# Side-chain swaps in a nanobody against a bacterial dUTPase

Target, bacterial deoxyuridine 5'-triphosphate nucleotidohydrolase: MNNINICITKLPNYKDLPLPKHATQQSAGVDLVAAIENNISIKPGQIELVPAGISIAIPEGFEGQVRPRSGLSFKHGITVINAPGTIDSDYRGEIKVPLINLGNKNFTIERGMRIAQLVIAKYEKIEWNLVDQLHINNSRGDAGFGSTGLKSK

Starting nanobody, 125 residues: QVQLVESGGGSVQAGGSLRLSCAASGRTFSIDAMAWFRQAPGKERENVAVIVFRRGRTYYAESVKGRFTISRDNAKNTVYLQMNSLKPEDTAVYYCAAYQVSFSRGSFNDLKTYWGQGTQVTVSS

Predicted starting complex, target first:
Amino acid sequence: MNNINICITKLPNYKDLPLPKHATQQSAGVDLVAAIENNISIKPGQIELVPAGISIAIPEGFEGQVRPRSGLSFKHGITVINAPGTIDSDYRGEIKVPLINLGNKNFTIERGMRIAQLVIAKYEKIEWNLVDQLHINNSRGDAGFGSTGLKSK
Amino acid sequence: QVQLVESGGGSVQAGGSLRLSCAASGRTFSIDAMAWFRQAPGKERENVAVIVFRRGRTYYAESVKGRFTISRDNAKNTVYLQMNSLKPEDTAVYYCAAYQVSFSRGSFNDLKTYWGQGTQVTVSS
């Protein structure tokens, strides 16, 4: 199994909460927990920005994705408003989770409750190759040399 | 900044229908959700409906379920509120709101809410 090493810092509001861990061995992400002092009640239709109390250093070439927990979404209608929420590799601030209650009952978040999952994913940076026109009917240009693969009009 | 312009308000008899529109302009590329609120005289502003732009998830207040429908123009940052089977208790100023989670680098930590100026809906007996 190829694990990725991520530096993590516990912020002051995290205190003695355990480090995030995978919910199961096959889970794609780790659980983010609410690093709050007092309970937060989210009324139906309301949005709360919930601190997760950690900061991480994602390696270049990877992003963090903040995703809803399926149990919260299915059972309670609680989802992450901007899912997947992207965390860039150079972000060093506190991870916060913007939760919305799309259910019909108040939902209470308690300290240490699992509120979202964090998935680390690879990405490819784009490098543009500007051309005059795209080939609609041509081959892939697999002759493979010197020109841009395009012919002048 | 995001600017919101409501339209479609007016007067209608009970049992009638109206369709409200809310067009967002300005820095609209990262709006995450839009909502309708209403405020009747002497009452607090209440959430009527919400649409989350990703995945199209919706919320409706219990008092309007089955009668009101929030929808989005997929090509624009515009939402609609179709209001059917209107009742006198639906009389209120209806406000459009937009929610934006901050995504600037080093500042992924804020929730911004933008409001329109409101449009009057009056439902007579």
């Amino acid at each position: 199994m190829n694990n990725i090493n991520i530096c993590i810092t516990k912020l002051p509001n995290y205190k003695d909460l355990p480090l995030p861990k995978h919910a199961t061995q096959q889970s794609a992400g780790v659980d983010l927990v609410a690093a709050i002092e007092n309970n937060i009640s989210i009324k139906p239709g309301q949005i709360e920005l919930v601190p997760a109390g950690i900061s991480i250093a994602i390696p270049e070439g990877f992003e963090g994705q903040v995703r809803p927990r399926s149990g919260l979404s299915f059972k309670h209608g609680i989802t992450v408003i901007n899912a997947p929420g992207t965390i860039d590799s150079d972000y060093r601030g506190e991870i916060k989770v913007p939760l919305i209650n799309l259910g019909n009952k108040n939902f209470t978040i308690e300290r240490g409750m699992r509120i979202a999952q964090l998935v680390i994913a690879k990405y490819e940076k784009i490098e543009w190759n500007l051309v005059d026109q795209l080939h609609i009917n041509n081959s892939r240009g697999d002759a493979g040399f010197g020109s841009t693969g395009l012919k002048s009009k | 900044q995001v600017q919101l312009v409501e339209s479609g308000g007016g007067s209608v008899q009970a049992g009638g229908s109206l369709r409200l529109s809310c067009a967002a302009s300005g820095r609209t590329f990262s709006i995450d959700a839009m909502a309708w609120f209403r405020q009747a005289p002497g009452k607090e502003r209440e959430n009527v409906a919400v649409i989350v732009f990703r995945r199209g998830r919706t919320y409706y207040a219990e008092s309007v379920k089955g009668r009101f429908t929030i929808s989005r123009d997929n090509a624009k940052n515009t939402v609609y509120l179709q209001m059917n089977s209107l009742k006198p208790e639906d009389t209120a100023v209806y406000y459009c709101a937009a929610y934006q989670v901050s995504f600037s680098r080093g500042s992924f930590n804020d929730l911004k809410t933008y409001w329109g100026q409101g449009t009057q809906v009056t439902v007579s007996s």

The site combines target strands bearing Gly45, Ile47, Lys96 and Ile100 with loops bearing Ile81 to Pro84, Tyr91 and Leu102. All three binder CDRs reach it. Numbering is sequential along each chain rather than by an antibody scheme.

Every structure and binding effect here comes from prediction, not laboratory measurement. Each step alters the current lead, initially the starting nanobody, and all swaps are in the binder.

## Step 1: R54K/L111H

Arg54 in CDR2 hydrogen-bonds to the target backbone at Ala83 and Pro84, while Leu111 in CDR3 rests against target Ile47. The variant is predicted to be a far weaker binder than the current lead.

Lys54 keeps only the Ala83 bond, His111 merely grazes the target, and the pose shifts. Losing arginine's branched hydrogen-bond donor and leucine's greasy surface could both contribute.

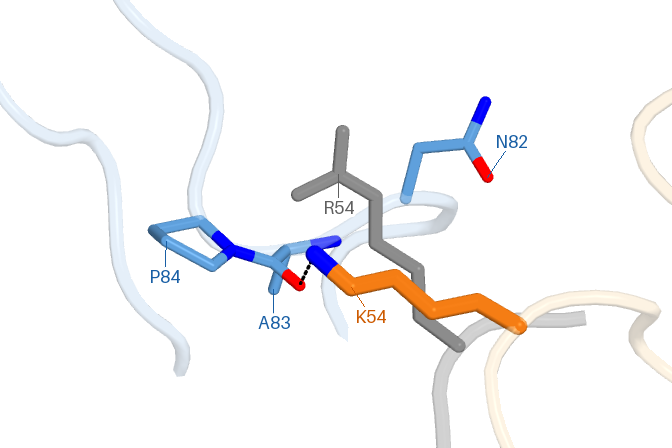
R54K beside target Asn82, Ala83 and Pro84, with the old side chain gray, the new one orange and the target blue. Each close-up shows one of several predicted models, with close polar atoms joined by dashes; the description keeps to bonds found in a majority of the models.

## Step 2: D32S/L111F

Asp32 in CDR1 touches target Ile81 and Asn82, and Leu111 meets Ile47. Grafting these swaps onto the current lead loosens its predicted grip.

Ser32 loses Asn82. Phe111 adds Leu49, but binder Asn47 loses its bond to target Gly45. Serine may be too short, or the ring too bulky.

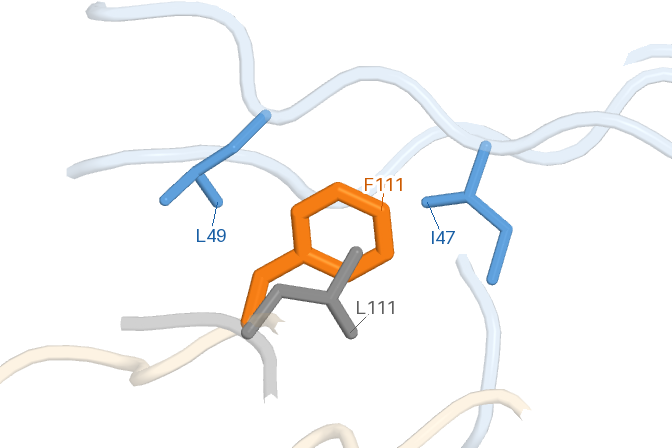
L111F beside target Ile47 and Leu49.

## Step 3: F29D/F103K

Neither Phe29 in CDR1 nor Phe103 in CDR3 touches the target steadily. The pair seems to help binding in the prediction and becomes the current lead.

Asp29 remains unengaged and Lys103 only brushes target Thr86. Binder Tyr99 takes over the Gly45 backbone bond from Asn47, and Val50 reaches target Leu102. The swapped residues' own contacts do not explain the gain.

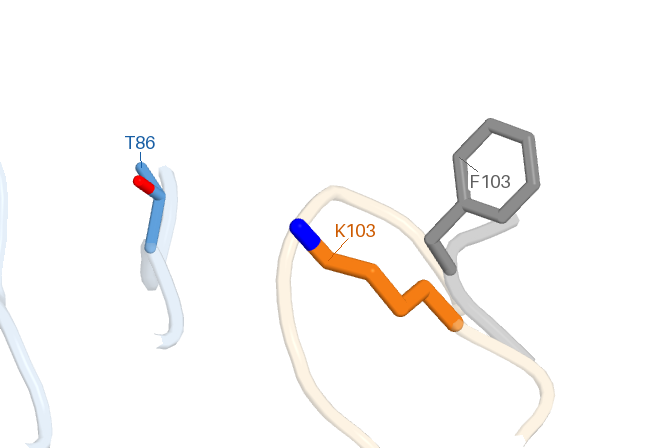
F103K beside target Thr86.

## Step 4: A33L/R54Y

Ala33 in CDR1 sits against target Ile81, and Arg54 now bonds to the Asn82 and Ala83 backbone. In a word, the predicted result is worse.

Leu33 adds target Ile47, but Tyr54 makes neither bond, and binder Tyr99 loses its bond to Gly45. Extra hydrophobic contact apparently fails to repay the missing polar anchors.

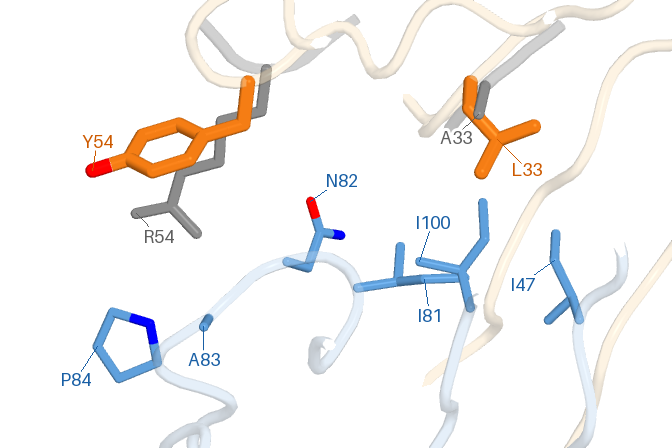
R54Y and A33L with target Ile47, Ile81 to Pro84 and Ile100.

## Step 5: Y99H/D110E

In CDR3, Tyr99 bonds to the target's Gly45 backbone and contacts Ile47 and Ile100, while Asp110 skims Leu49. Predicted binding is about the same, so the lead stays.

His99 retains only Ile47, and Glu110 remains peripheral. Binder Asn47 regains the Gly45 bond, which may offset the loss.

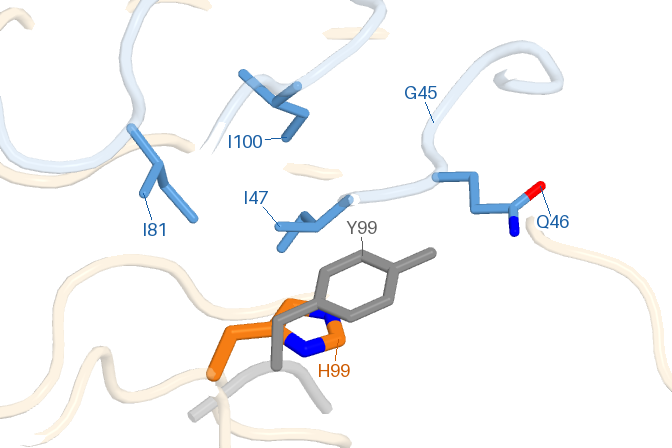
Y99H with target Gly45 to Ile47, Ile81 and Ile100.

## Step 6: D32N/Y99H/L111V

Asp32 touches target Ile81 and Asn82, Tyr99 holds Gly45, and Leu111 spans Ile47 to Leu49. Together the swaps improve the modelled grip and are carried forward.

Asn32 keeps both neighbors without the charge, and Val111 still covers Ile47 and Leu49. This time His99 bonds to Gly45 and touches Gln46, Ile47 and Ile81. A smaller neighbor at 111 may let histidine settle, though no swap is isolated.

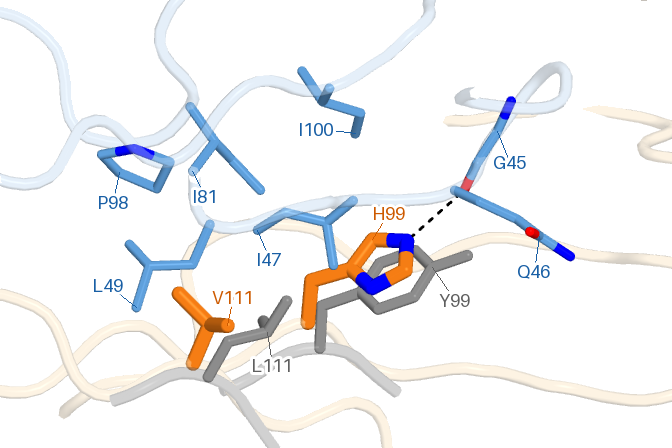
Y99H and L111V with target Gly45 to Ile47, Leu49, Ile81, Pro98 and Ile100.

## Step 7: S107G/F108Q

In CDR3, Ser107 lightly touches target Tyr91 and Phe108 lies against Gly85. The prediction suggests that the pair helps binding, making it the current lead.

Gly107 still grazes Tyr91, while Gln108 lies against Tyr91 and Lys96. Glutamine may suit these partly polar neighbors, and glycine may ease the loop's turn.

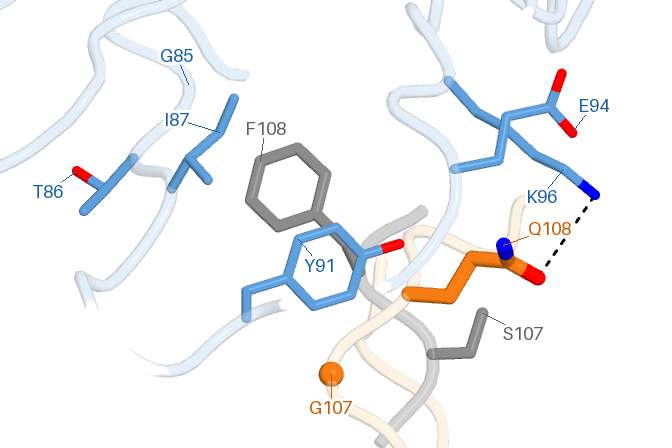
F108Q and S107G with target Gly85 to Ile87, Tyr91, Glu94 and Lys96.

## Step 8: V52L/D110E/K112R

Val52 in CDR2 contacts target Leu102, Asp110 skims Leu49, and Lys112 in CDR3 has no steady partner. The computed effect is roughly neutral, and the lead is unchanged.

Leu52 and Glu110 keep the same partners, and Arg112 just reaches Ile47. These conservative swaps probably preserve what each position offers.

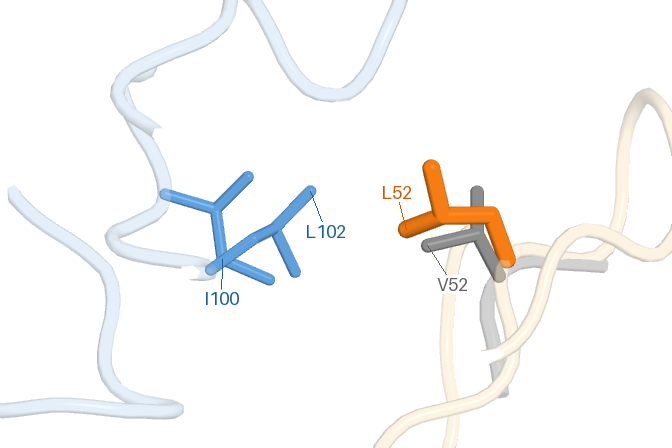
V52L beside target Ile100 and Leu102.

## Step 9: R54M/N109G

Arg54 bonds to the target backbone at Ala83, as does CDR3's Asn109 at Lys96. This variant is expected to bind more weakly than the current lead.

Both bonds disappear, along with one from binder Lys103 to the Thr86 backbone. Neither replacement has a side-chain hydrogen-bond donor, a likely cause.

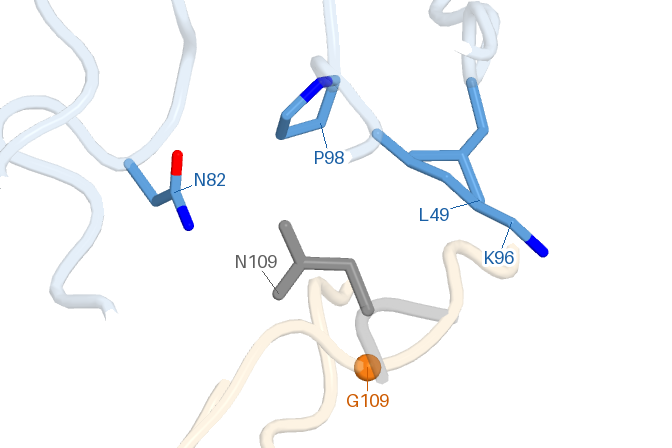
N109G with target Leu49, Asn82, Lys96 and Pro98.

## Step 10: V50I/T113I

Val50 in CDR2 meets target Leu102, and Thr113 in CDR3 brushes Ile47. Adding the two isoleucines loosens the computed grip.

Ile50 keeps Leu102 and Ile113 engages Ile47 more fully, yet binder Phe37 and His99 both lose Gln46. The added bulk may nudge the binder off that strand.

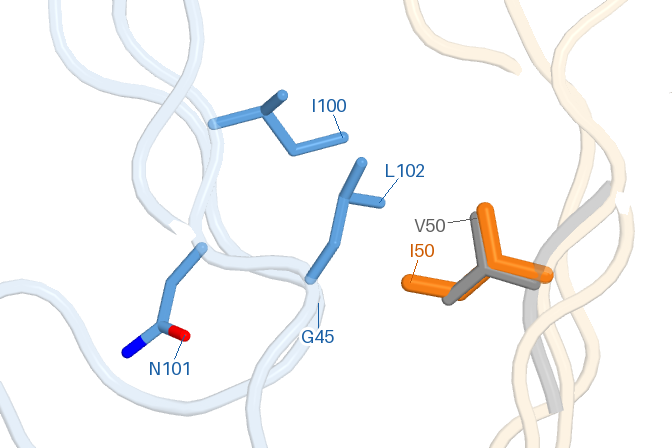
V50I with target Gly45 and Ile100 to Leu102.

## Step 11: H99E/K103Y

His99 bonds to the target's Gly45 backbone and touches Gln46 and Ile47, while Lys103 bonds to the Thr86 backbone. The pair appears to hurt predicted binding severely.

No reliable pose emerges, so new contacts are unknown. Charged glutamate is plausibly a poor donor-free substitute beside hydrophobic Ile47, though Tyr103 may share the blame.

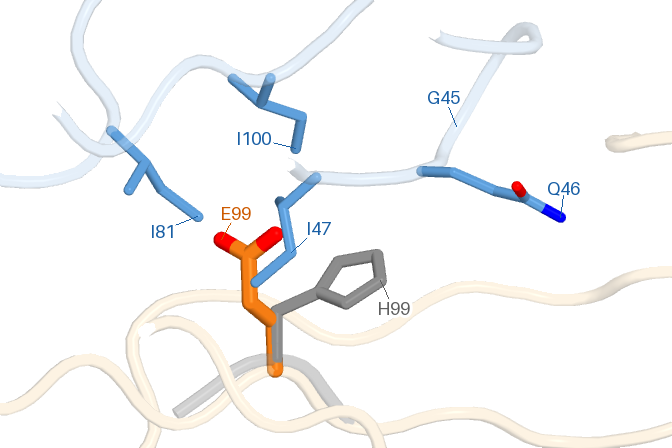
H99E, laid onto the earlier design's pose, with target Gly45 to Ile47, Ile81 and Ile100.

## Step 12: N32L/V50Y

Asn32 rests on target Ile81, and Val50 on Leu102. The predicted verdict is far worse.

The variant finds no dependable placement. Tyrosine may overfill the space at 50, consistent with step 10, but leucine's effect cannot be separated.

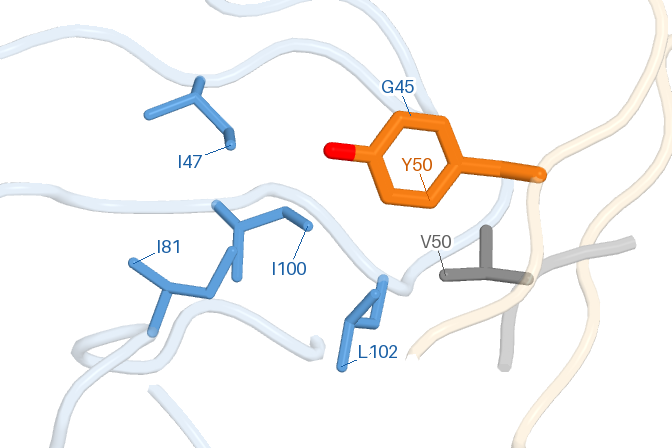
V50Y with target Gly45, Ile47, Ile81, Ile100 and Leu102.

## Step 13: R54L/H99T

Arg54 and His99 anchor to the target backbone at Ala83 and Gly45, respectively. The variant is modelled as a much weaker binder than the current lead.

Leu54 touches Ala83 and Thr99 touches Ile47 and Ile81, but neither forms a hydrogen bond. The pose shifts, and framework Phe37 leaves target Gly45 and Gln46. The two anchors probably help set the binder's orientation.

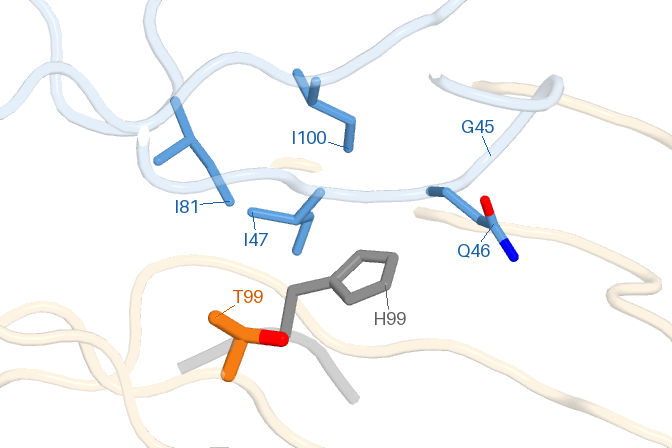
H99T with target Gly45 to Ile47, Ile81 and Ile100.

## Step 14: H99N/Q100R/K112G

His99 holds the target's Gly45 to Ile47 stretch, whereas binder Gln100 and Lys112 have no lasting contacts. These swaps sharply loosen the predicted grip.

No trustworthy pose remains. Asparagine can donate a hydrogen bond but may lack the ring's reach and surface, and the other swaps could reshape CDR3.

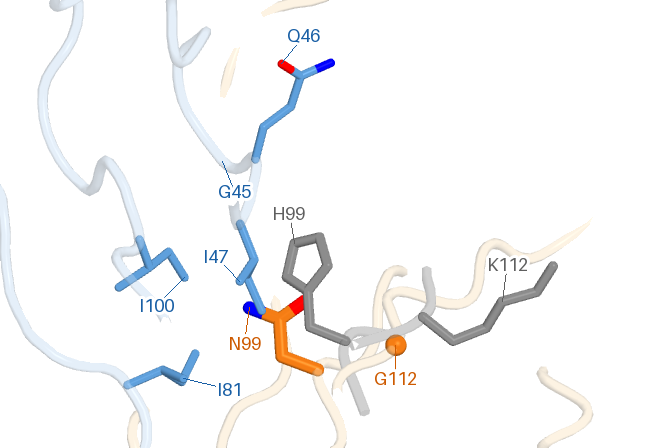
H99N and K112G with target Gly45 to Ile47, Ile81 and Ile100.

## Step 15: H99W/D110E

His99 bonds to target Gly45, and Asp110 sits at the edge of Leu49. This pair seems to hurt binding badly in the model.

Trp99 contacts Ile47 and Ile81 without the Gly45 bond, and the pose shifts, pulling binder Phe37 off Gly45 and Gln46. Since D110E appears in two neutral variants, the oversized ring is the likelier cause.

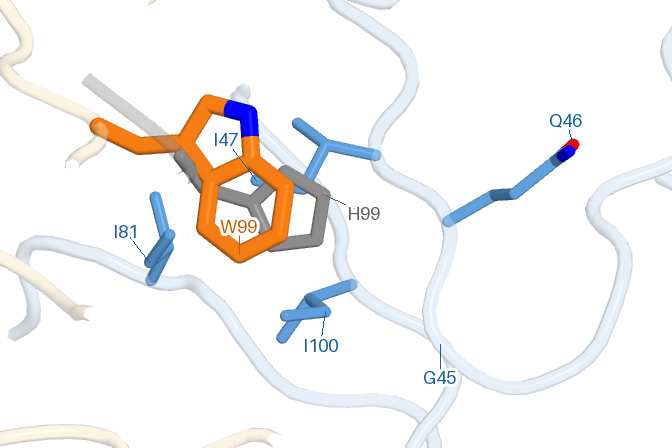
H99W with target Gly45 to Ile47, Ile81 and Ile100.

## Step 16: V50Q/G107H

Val50 contacts target Leu102, and Gly107 grazes Tyr91. Summed up, the prediction is worse.

Gln50 bonds to the target backbone at Asn101, and His107 at Thr86 and Lys96. However, binder Phe37 loses Gln46, Lys103 loses its Thr86 bond, and Gln108 loses Tyr91. The new contacts may come at the expense of better ones.

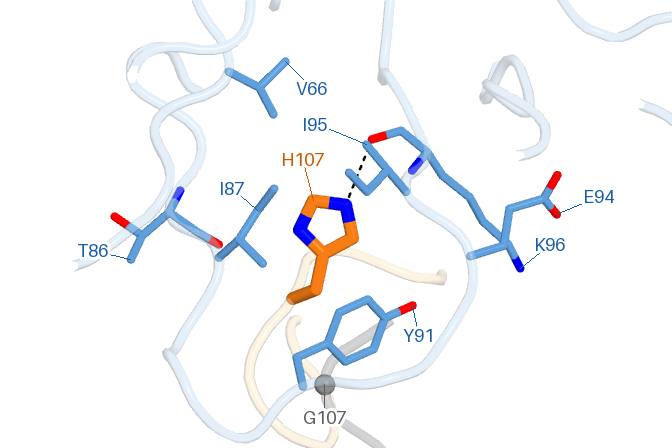
G107H, with the old binder laid onto the new pose, beside target Val66, Thr86, Ile87, Tyr91 and Glu94 to Lys96.

## The overall best design

The step 7 design, carrying F29D/D32N/Y99H/F103K/S107G/F108Q/L111V, has a confidently modelled interface and is predicted to bind far better than the start.

Its sequence: QVQLVESGGGSVQAGGSLRLSCAASGRTDSINAMAWFRQAPGKERENVAVIVFRRGRTYYAESVKGRFTISRDNAKNTVYLQMNSLKPEDTAVYYCAAHQVSKSRGGQNDVKTYWGQGTQVTVSS

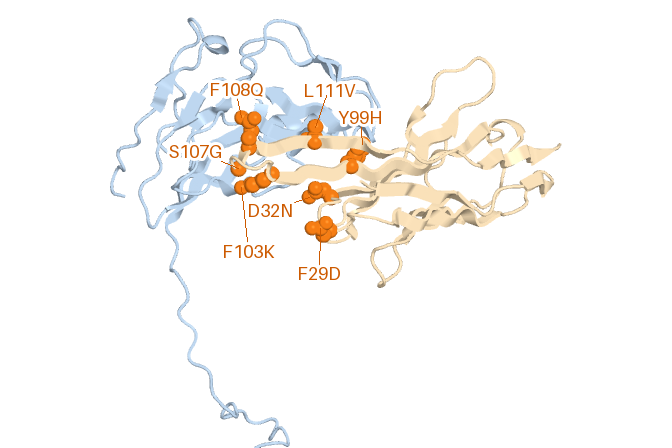
The final complex, with the target pale blue, the binder pale orange and side chains that differ from the start as orange spheres.

## What this target wants

The predictions favor hydrogen bonds to the target's backbone: binder His99 to Gly45, Arg54 to Ala83, Lys103 to Thr86 and Asn109 to Lys96. Position 99 appears to need a single ring with a donor, histidine or tyrosine, and every variant lacking arginine at 54 fares worse.

They also favor compact hydrophobic side chains: binder Val50 and valine or leucine at 52 against target Leu102, Val101 against Asn82 and Pro98, and Val111 against Ile47 and Leu49. Binder Asn32 meets Ile81, Gly107 precedes a Gln108 that rests on Tyr91 and Lys96, and framework Phe37 and Asn47 cover Pro44 to Gln46.

The predictions disfavor enlarging position 50, placing rings at 111, and trading backbone bonds for hydrophobic bulk. Because swaps always come in groups, these preferences remain inferences.